The target is a MerR family transcriptional regulator from Spirochaetales, possibly a single domain of it.

Target sequence: MTYSIGEVEELTGIKAHVLRYWEEVVPGFSPQKDLGGRRTYTQREVEIIFRLKYLINEKKFTAEGAGQQILEESQALEENADLIRQIHEARSELADTYLKLKRLSQACGQSAHTDSSEPQQHSSDA

Starting nanobody (VHH), numbered sequentially along the chain: QVQLQESGGGLVQAGGSLRLSCAASGSISRVKLWGWYRQAPGKQREFVAISYEETIAYAGSVKGRFTISRDNAKNTVYLQMNSLEPEDTAVYYCNVSVLYREYWGQGTQVTVSA

Folding the sequences together gives this model.
Amino acid sequence: MTYSIGEVEELTGIKAHVLRYWEEVVPGFSPQKDLGGRRTYTQREVEIIFRLKYLINEKKFTAEGAGQQILEESQALEENADLIRQIHEARSELADTYLKLKRLSQACGQSAHTDSSEPQQHSSDA
Amino acid sequence: QVQLQESGGGLVQAGGSLRLSCAASGSISRVKLWGWYRQAPGKQREFVAISYEETIAYAGSVKGRFTISRDNAKNTVYLQMNSLEPEDTAVYYCNVSVLYREYWGQGTQVTVSA
Repeated sequence: MTYSIGEVEELTGIKAHVLRYWEEVVPGFSPQKDLGGRRTYTQREVEIIFRLKYLINEKKFTAEGAGQQILEESQALEENADLIRQIHEARSELADTYLKLKRLSQACGQSAHTDSSEPQQHSSDA
Repeated sequence: QVQLQESGGGLVQAGGSLRLSCAASGSISRVKLWGWYRQAPGKQREFVAISYEETIAYAGSVKGRFTISRDNAKNTVYLQMNSLEPEDTAVYYCNVSVLYREYWGQGTQVTVSA
């Protein structure tokens, strides 16, 4: 079972020119072409596209970084594959949380001098 | 390894309804990408429905009559088929992609009589 590039665009919401770009830069993502030279995508490749969309758009990976993470996931042994995926997601969630806290800290520092004066664990002025 | 168990096929009169189920088991996390496909005698296998996260898509020939849904706690996908027509007669297959590996069910026969 295969899909055309237009069908993939409809299914995933990713524009055809973006799909062609990802084929150029994502290792291991190279859809076959049919006898007429048109790209065909398997169900596995549709999963890769959805994963790229998530990693790039929500977790702010570069296309190359997202491709590397997918390659690592796809090369894991069957019994370890789920654990490796969970590790990658935890790392991504920690990075996302750190960026949110950094933005909040910057907003507090820029917005007011008298916001929460409650420091916490690290040393304060002595 | 992933094992798929399809059920819910059978014989039904035109205008009737059936609900297909596909449960995934084995050494896997939650399945996120589910697909339903069908193959009528003498025809190529064709796409029916797909579910990924909040995204759902249908083949034009079944849109408005078929509904895909899933129960993530049971790792199960459903296909509710309403207003069935004789042209819907086919073997229906569940397909998943988990960690970039495809898995197919054995298929369940759906027969719609006039």

All structures and binding outcomes here are computational predictions, and none comes from an assay.

## Mutant 1

Glu102→Ile replaced a nanobody CDR3 residue that lay against target Gln43 and Arg44 and hydrogen-bonded to their backbone. Computed binding went down, so the starting design remained the parent, the best design so far. The mutant had no reliable pose. Isoleucine's side chain cannot form hydrogen bonds, and this parent may have depended on them.

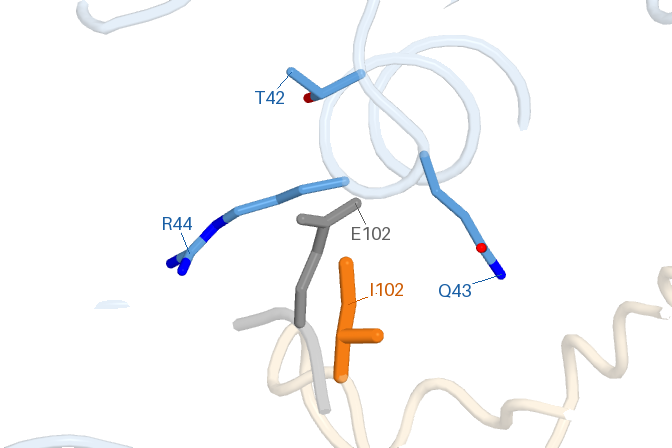
Glu102→Ile beside target Gln43 and Arg44, with the old side chain gray, the new one orange and target residues blue. The close-ups each come from a single predicted structure, whose polar contacts are dashed; the discussion ignores those that don't recur across predictions.

## Mutant 2

Arg101→Lys altered a CDR3 residue that formed a salt bridge with target Glu78. Computed binding hardly moved, and the parent was kept. The lysine only grazed target Glu47 and Glu78. Either the bridge contributed little, or keeping a positive charge near these acids was enough.

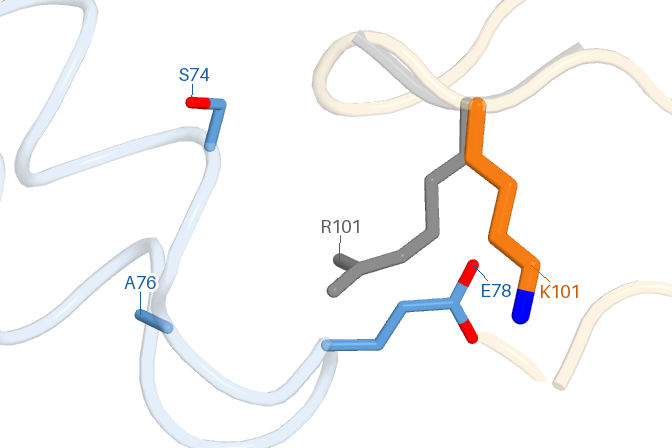
Arg101→Lys with target Ser74, Ala76 and Glu78.

## Mutant 3

In CDR2, Tyr52→Gln removed a ring that rested against target Phe50. Computed binding dropped, and the substitution was discarded. No convincing pose emerged, probably because a polar amide covers a phenyl ring less well than another aromatic does.

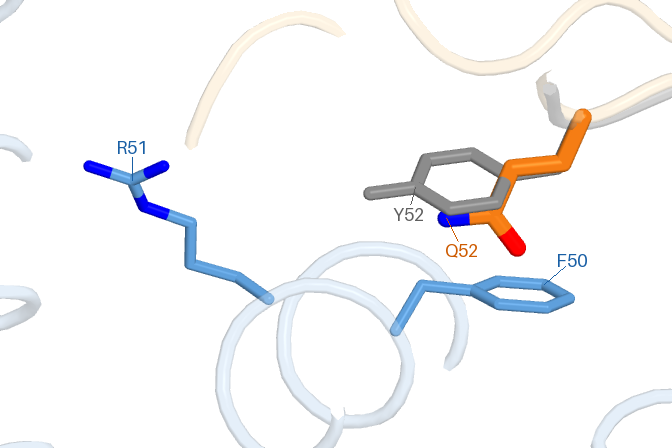
Tyr52→Gln, overlaid on the parent's pose, near target Phe50 and Arg51.

## Mutant 4

This mutant combined Leu33→Tyr in CDR1 with Ser97→Thr and Tyr100→Leu in CDR3. Leu33 had contacted target Gln43, Val46, Glu47 and Phe50, while Ser97 touched Gln43 and hydrogen-bonded to Glu47. Tyr100 had nestled among target Arg44, Glu47, Ile48, Ile70 and Ser74, hydrogen-bonding to Glu73 and, through its backbone, to Arg44 and Glu47.

Computed binding went down, and none of the three was kept. The pose was uncertain. Crowding at position 33 and loss of the ring and hydroxyl at 100 were both plausible causes, but could not be separated.

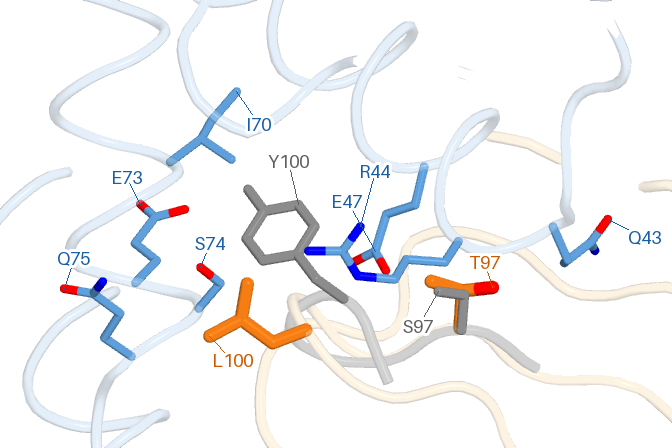
Tyr100→Leu and Ser97→Thr, overlaid on the parent's pose, with target Gln43, Arg44, Glu47 and Glu73.

## Mutant 5

Tyr52→Lys put a flexible cation in place of the CDR2 ring beside target Phe50. The result was lower computed binding, so the parent stood. The mutant could not be placed with confidence. Lysine can interact favorably with aromatic rings, but apparently did not make up for tyrosine's flat surface.

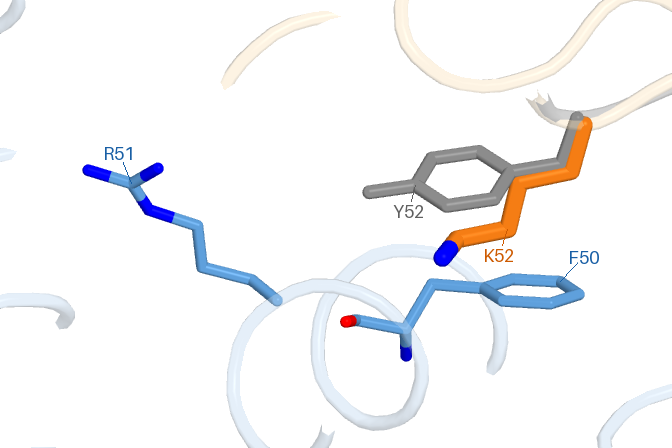
Tyr52→Lys, overlaid on the parent's pose, near target Phe50 and Arg51.

## Mutant 6

Ser27→His and Trp34→Tyr in CDR1 accompanied Tyr100→Glu in CDR3. Ser27 had no consistent target contact, Trp34 brushed target Gln43, and Tyr100 filled the site between target Arg44 and Ile70. Computed binding fell, and the set was dropped. No dependable pose was found. An acid near target Glu47 and Glu73 could have been repelled, though the CDR1 changes may also have mattered.

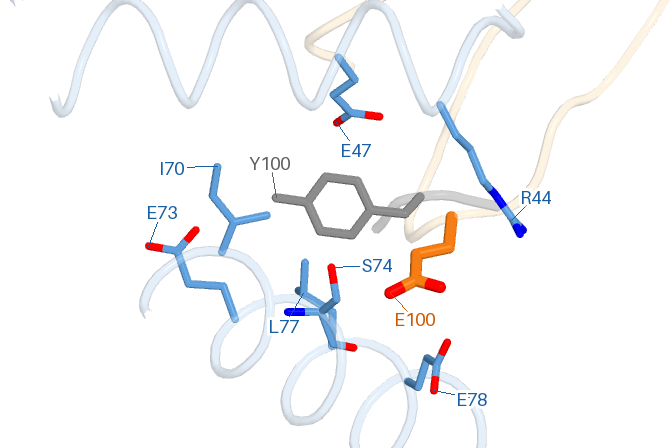
Tyr100→Glu among target Arg44, Glu47, Ile70 and Glu73.

## Mutant 7

Thr55→Lys lengthened a CDR2 side chain that touched target Phe50. With computed binding essentially unchanged, the parent stayed. The new lysine sat close to target Lys53. Like charges are usually unfavorable neighbors, so this position may have been exposed enough for water to screen them.

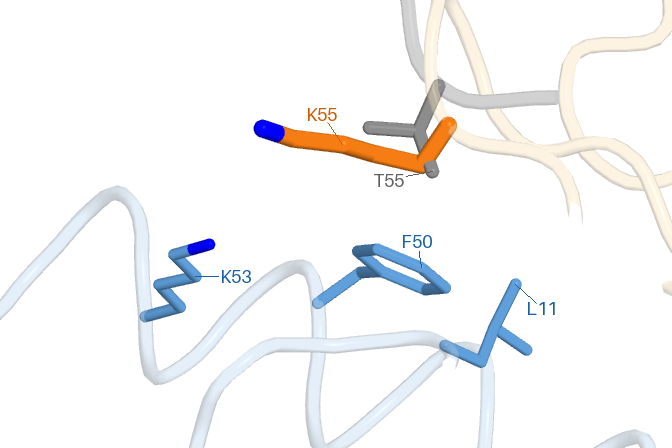
Thr55→Lys with target Leu11, Phe50 and Lys53.

## Mutant 8

Leu33→Arg changed only the CDR1 leucine seated against target Gln43, Val46, Glu47 and Phe50. Computed binding declined, and leucine was retained. The mutant lacked a trustworthy pose. Although target Glu47 offered an opposite charge, arginine was probably too long and polar for the surface formed by Val46 and Phe50.

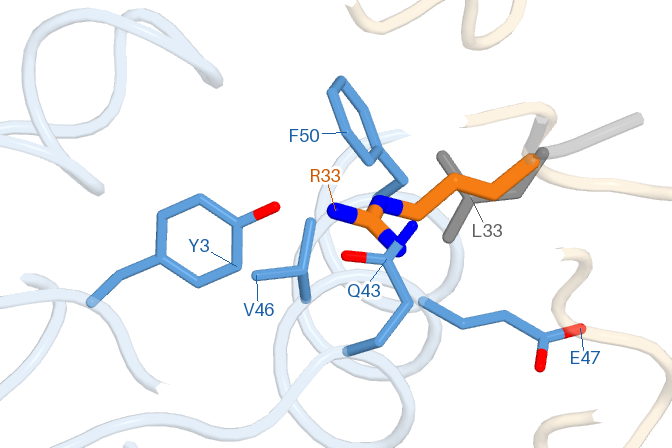
Leu33→Arg, overlaid on the parent's pose, with target Gln43, Val46, Glu47 and Phe50.

## Mutant 9

Tyr103→Arg replaced a CDR3 residue that had no consistent contact with the target. Computed binding went up, and this mutant became the parent. The arginine made no lasting contact either, so contacts did not explain the gain. Longer-range attraction to target Glu78 was one possibility.

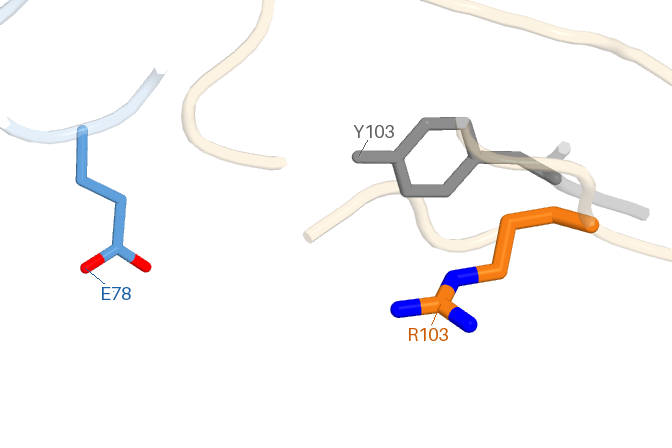
Tyr103→Arg with target Glu78.

## Mutant 10

Ala57→Leu enlarged a CDR2 residue that only just reached target Leu11. Computed binding rose, making this the new parent, with both Arg103 and Leu57. The leucine lay against target Glu7, Glu10 and Leu11. Nanobody Ile50 also gained contact with target Tyr3, and nanobody Thr55 with Leu11. The larger side chain likely filled spare space against this helix and extended the hydrophobic contact.

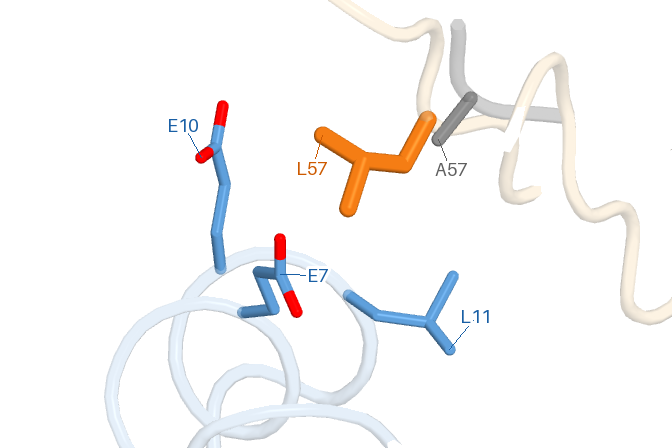
Ala57→Leu with target Glu7, Glu10 and Leu11.

## Mutant 11

Glu102→Ile was made again, now in the Leu57/Arg103 parent, where the glutamate still hydrogen-bonded to the backbone of target Gln43 and Arg44. Computed binding stayed about level, and the parent was unchanged.

Ile102 only skimmed those two residues. Nanobody Lys63 gained a salt bridge to target Glu10. Target Gln43 gained contact with nanobody Ile50 and a hydrogen bond from Ser97, but lost packing with Asn95 and Ser97, while nanobody Ile28 left target Asp82. These shifts may have balanced out. Compared with mutant 1, this suggested that a substitution's cost depended on its background.

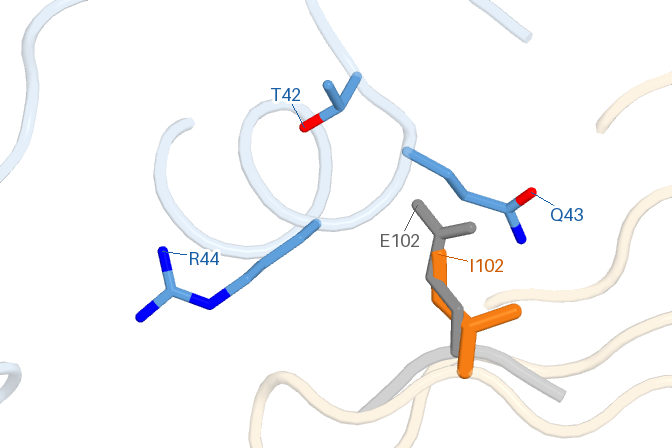
Glu102→Ile with target Thr42, Gln43 and Arg44.

## Mutant 12

Tyr52→Ile in CDR2 came with Ser97→Arg and Tyr100→Lys in CDR3. Tyr52 had covered target Phe50, and Ser97 had hydrogen-bonded to target Glu47. Tyr100 occupied its usual site, in this parent also hydrogen-bonding to target Arg85. Computed binding went down sharply, and all three were rejected. With no credible pose and two aromatic contacts removed at once, no single substitution could be blamed.

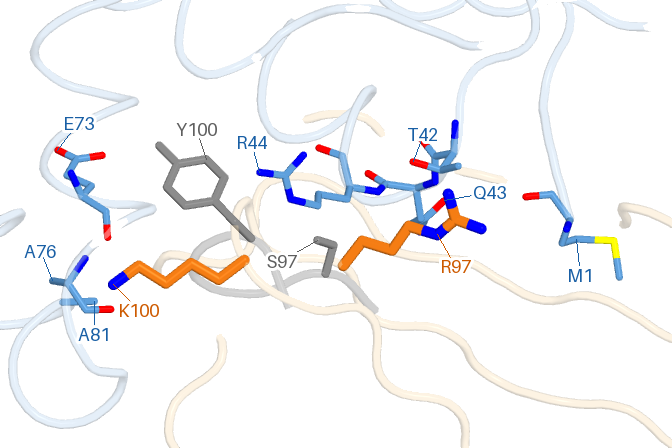
Tyr100→Lys and Ser97→Arg, overlaid on the parent's pose, with target Gln43, Arg44 and Glu73.

## Mutant 13

Thr55→Ile in CDR2 was joined by Val98→Ile and Tyr100→Asn in CDR3. Thr55 had touched target Leu11, Val98 had grazed target Glu47, and Tyr100 had reached across to target Ile48, Ile70 and Glu73. A large drop in computed binding left the parent in place. The pose was unresolved. Asparagine was probably too short to fill the tyrosine's site, although the isoleucines were not tested separately.

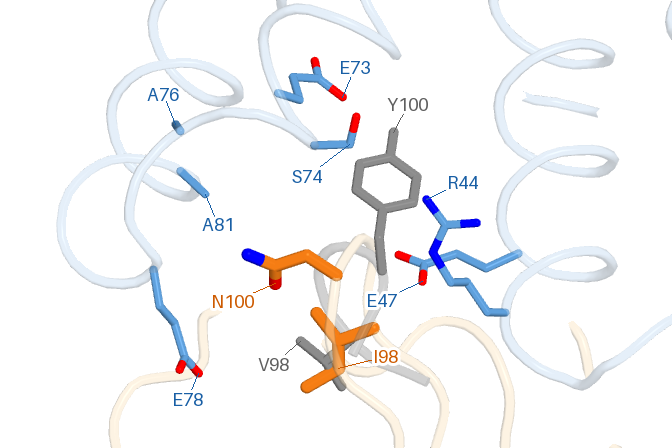
Tyr100→Asn and Val98→Ile, overlaid on the parent's pose, with target Arg44, Glu47 and Glu73.

## Mutant 14

Tyr100→Arg was the sole substitution, replacing the CDR3 ring that contacted target Arg44, Glu47, Ile48, Ile70, Glu73 and Ser74. Computed binding plunged, and tyrosine stayed. No reliable pose remained. The site presumably needed a rigid ring against its isoleucines and a polar tip for Glu73. Arginine had the reach, but would also have brought positive charge near target Arg44 and Arg85.

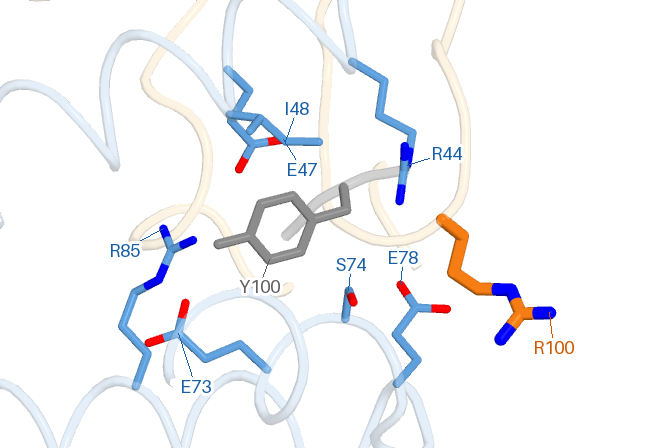
Tyr100→Arg, overlaid on the parent's pose, with target Arg44, Glu47, Ile48, Glu73 and Arg85.

## Mutant 15

Asn95→Gln, Leu99→Ala and Arg101→Gly all lay in CDR3. Asn95 had hydrogen-bonded to target Gln43, and Arg101 had paired with target Glu78. Leu99 had touched target Ala81, Asp82 and Arg85, with a backbone hydrogen bond to Glu47. Computed binding was far lower, so none was carried forward. The mutant had no well-defined pose. Trimming both neighbors of Tyr100 may have loosened the loop, but the longer residue at 95 could also have interfered.

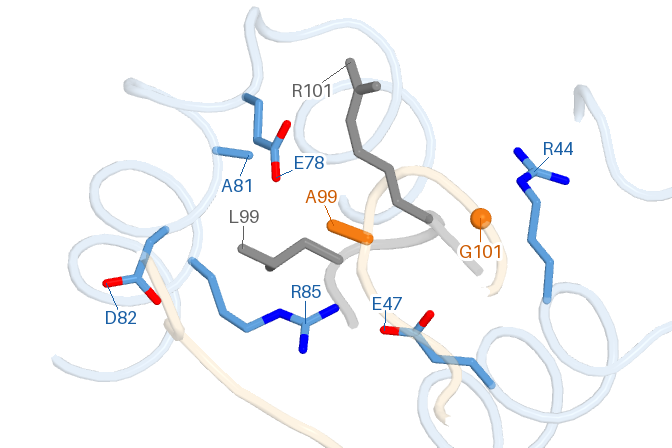
Leu99→Ala and Arg101→Gly, overlaid on the parent's pose, with target Glu78, Ala81, Asp82 and Arg85.

## Mutant 16

Glu102→Arg reversed the charge of the CDR3 residue bonded to the backbone of target Gln43 and Arg44. Computed binding fell steeply, and the parent was kept. The pose was unreliable. Since this parent had tolerated isoleucine, lost hydrogen bonds seemed a less likely cause than a bulky cation next to target Arg44.

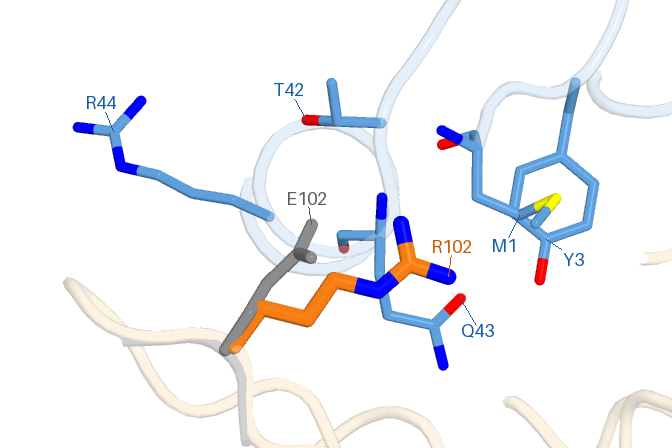
Glu102→Arg, overlaid on the parent's pose, with target Thr42, Gln43 and Arg44.

## Mutant 17

Tyr52→Glu swapped the CDR2 ring on target Phe50 for an acid. Computed binding dropped a long way, and the substitution was discarded. No convincing pose was obtained. Neutral, positive and negative polar replacements had now each lowered computed binding, which pointed to the lost ring contact as the common cause.

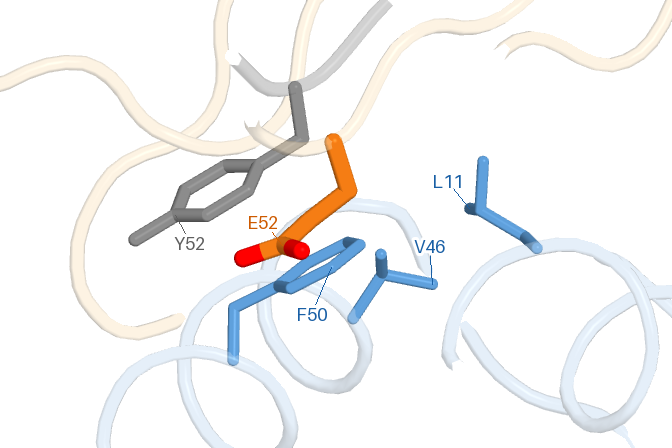
Tyr52→Glu, overlaid on the parent's pose, with target Leu11, Val46 and Phe50.

## Mutant 18

Thr55→Ser in CDR2 was combined with Leu99→Asn and Glu102→Ile in CDR3. Thr55 had touched target Leu11, Leu99 had lain against target Ala81, Asp82 and Arg85, and Glu102 had bonded to the backbone of target Gln43 and Arg44. Computed binding went up, and all three were kept.

Ser55 touched both Leu11 and Phe50 of the target. Asn99 kept the backbone hydrogen bond to target Glu47 and the Ala81 contact, while Ile102 made only glancing contact. The rearrangement around target Gln43 and Glu10 seen in mutant 11 recurred, and nanobody Ser97 lost its hydrogen bond to target Glu47. Because Ile102 alone had been neutral in this parent, the gain probably involved Ser55, Asn99 or the combination.

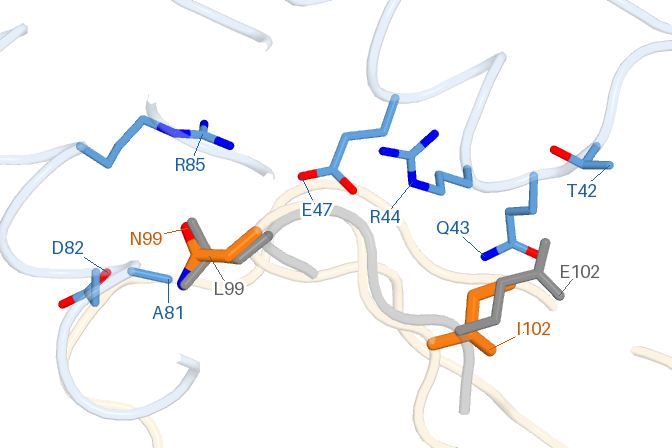
Leu99→Asn and Glu102→Ile with target Gln43, Arg44, Glu47 and Ala81.

## The final design and the target's preferences

Mutant 18 was the best overall, carrying Thr55→Ser, Ala57→Leu, Leu99→Asn, Glu102→Ile and Tyr103→Arg. Its computed binding was far above the starting design's, with moderate confidence in the predicted interface.

Final sequence: QVQLQESGGGLVQAGGSLRLSCAASGSISRVKLWGWYRQAPGKQREFVAISYEESILYAGSVKGRFTISRDNAKNTVYLQMNSLEPEDTAVYYCNVSVNYRIRWGQGTQVTVSA

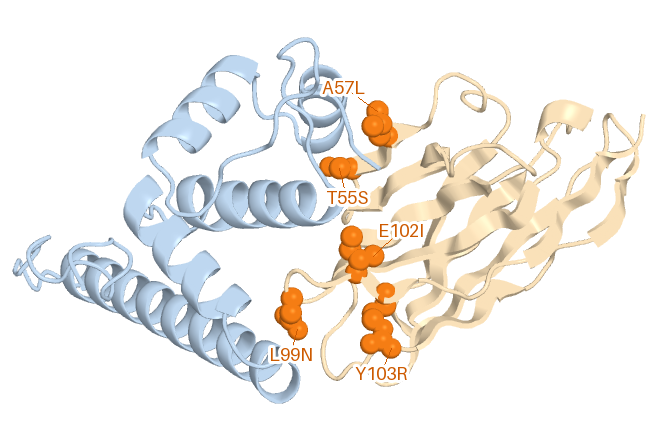
The final complex, with the target pale blue, the nanobody pale orange and side chains that differ from the start as orange spheres.

The predictions favored three nanobody anchors along the target helix containing Gln43 to Phe50. Tyr100 supplied a ring against target Ile48 and Ile70 and a hydrogen bond to Glu73, Tyr52 covered target Phe50, and Leu33 offered a compact hydrophobe against target Val46. Nanobody Tyr37, Asn95 and Ser97 hydrogen-bonded to target Gln43, while framework residues covered target Met1 and Tyr3, although these contacts were not tested individually.

Around that core, the predictions favored leucine at 57 against target Leu11 and arginine at 103, which formed a salt bridge with target Glu78 in the final model. Positions 55, 99 and 101 tolerated some change, and 102 accepted isoleucine in the later background. They disfavored polar or charged replacements at 52, arginine at 33 or 102, and every mutant that gave up Tyr100.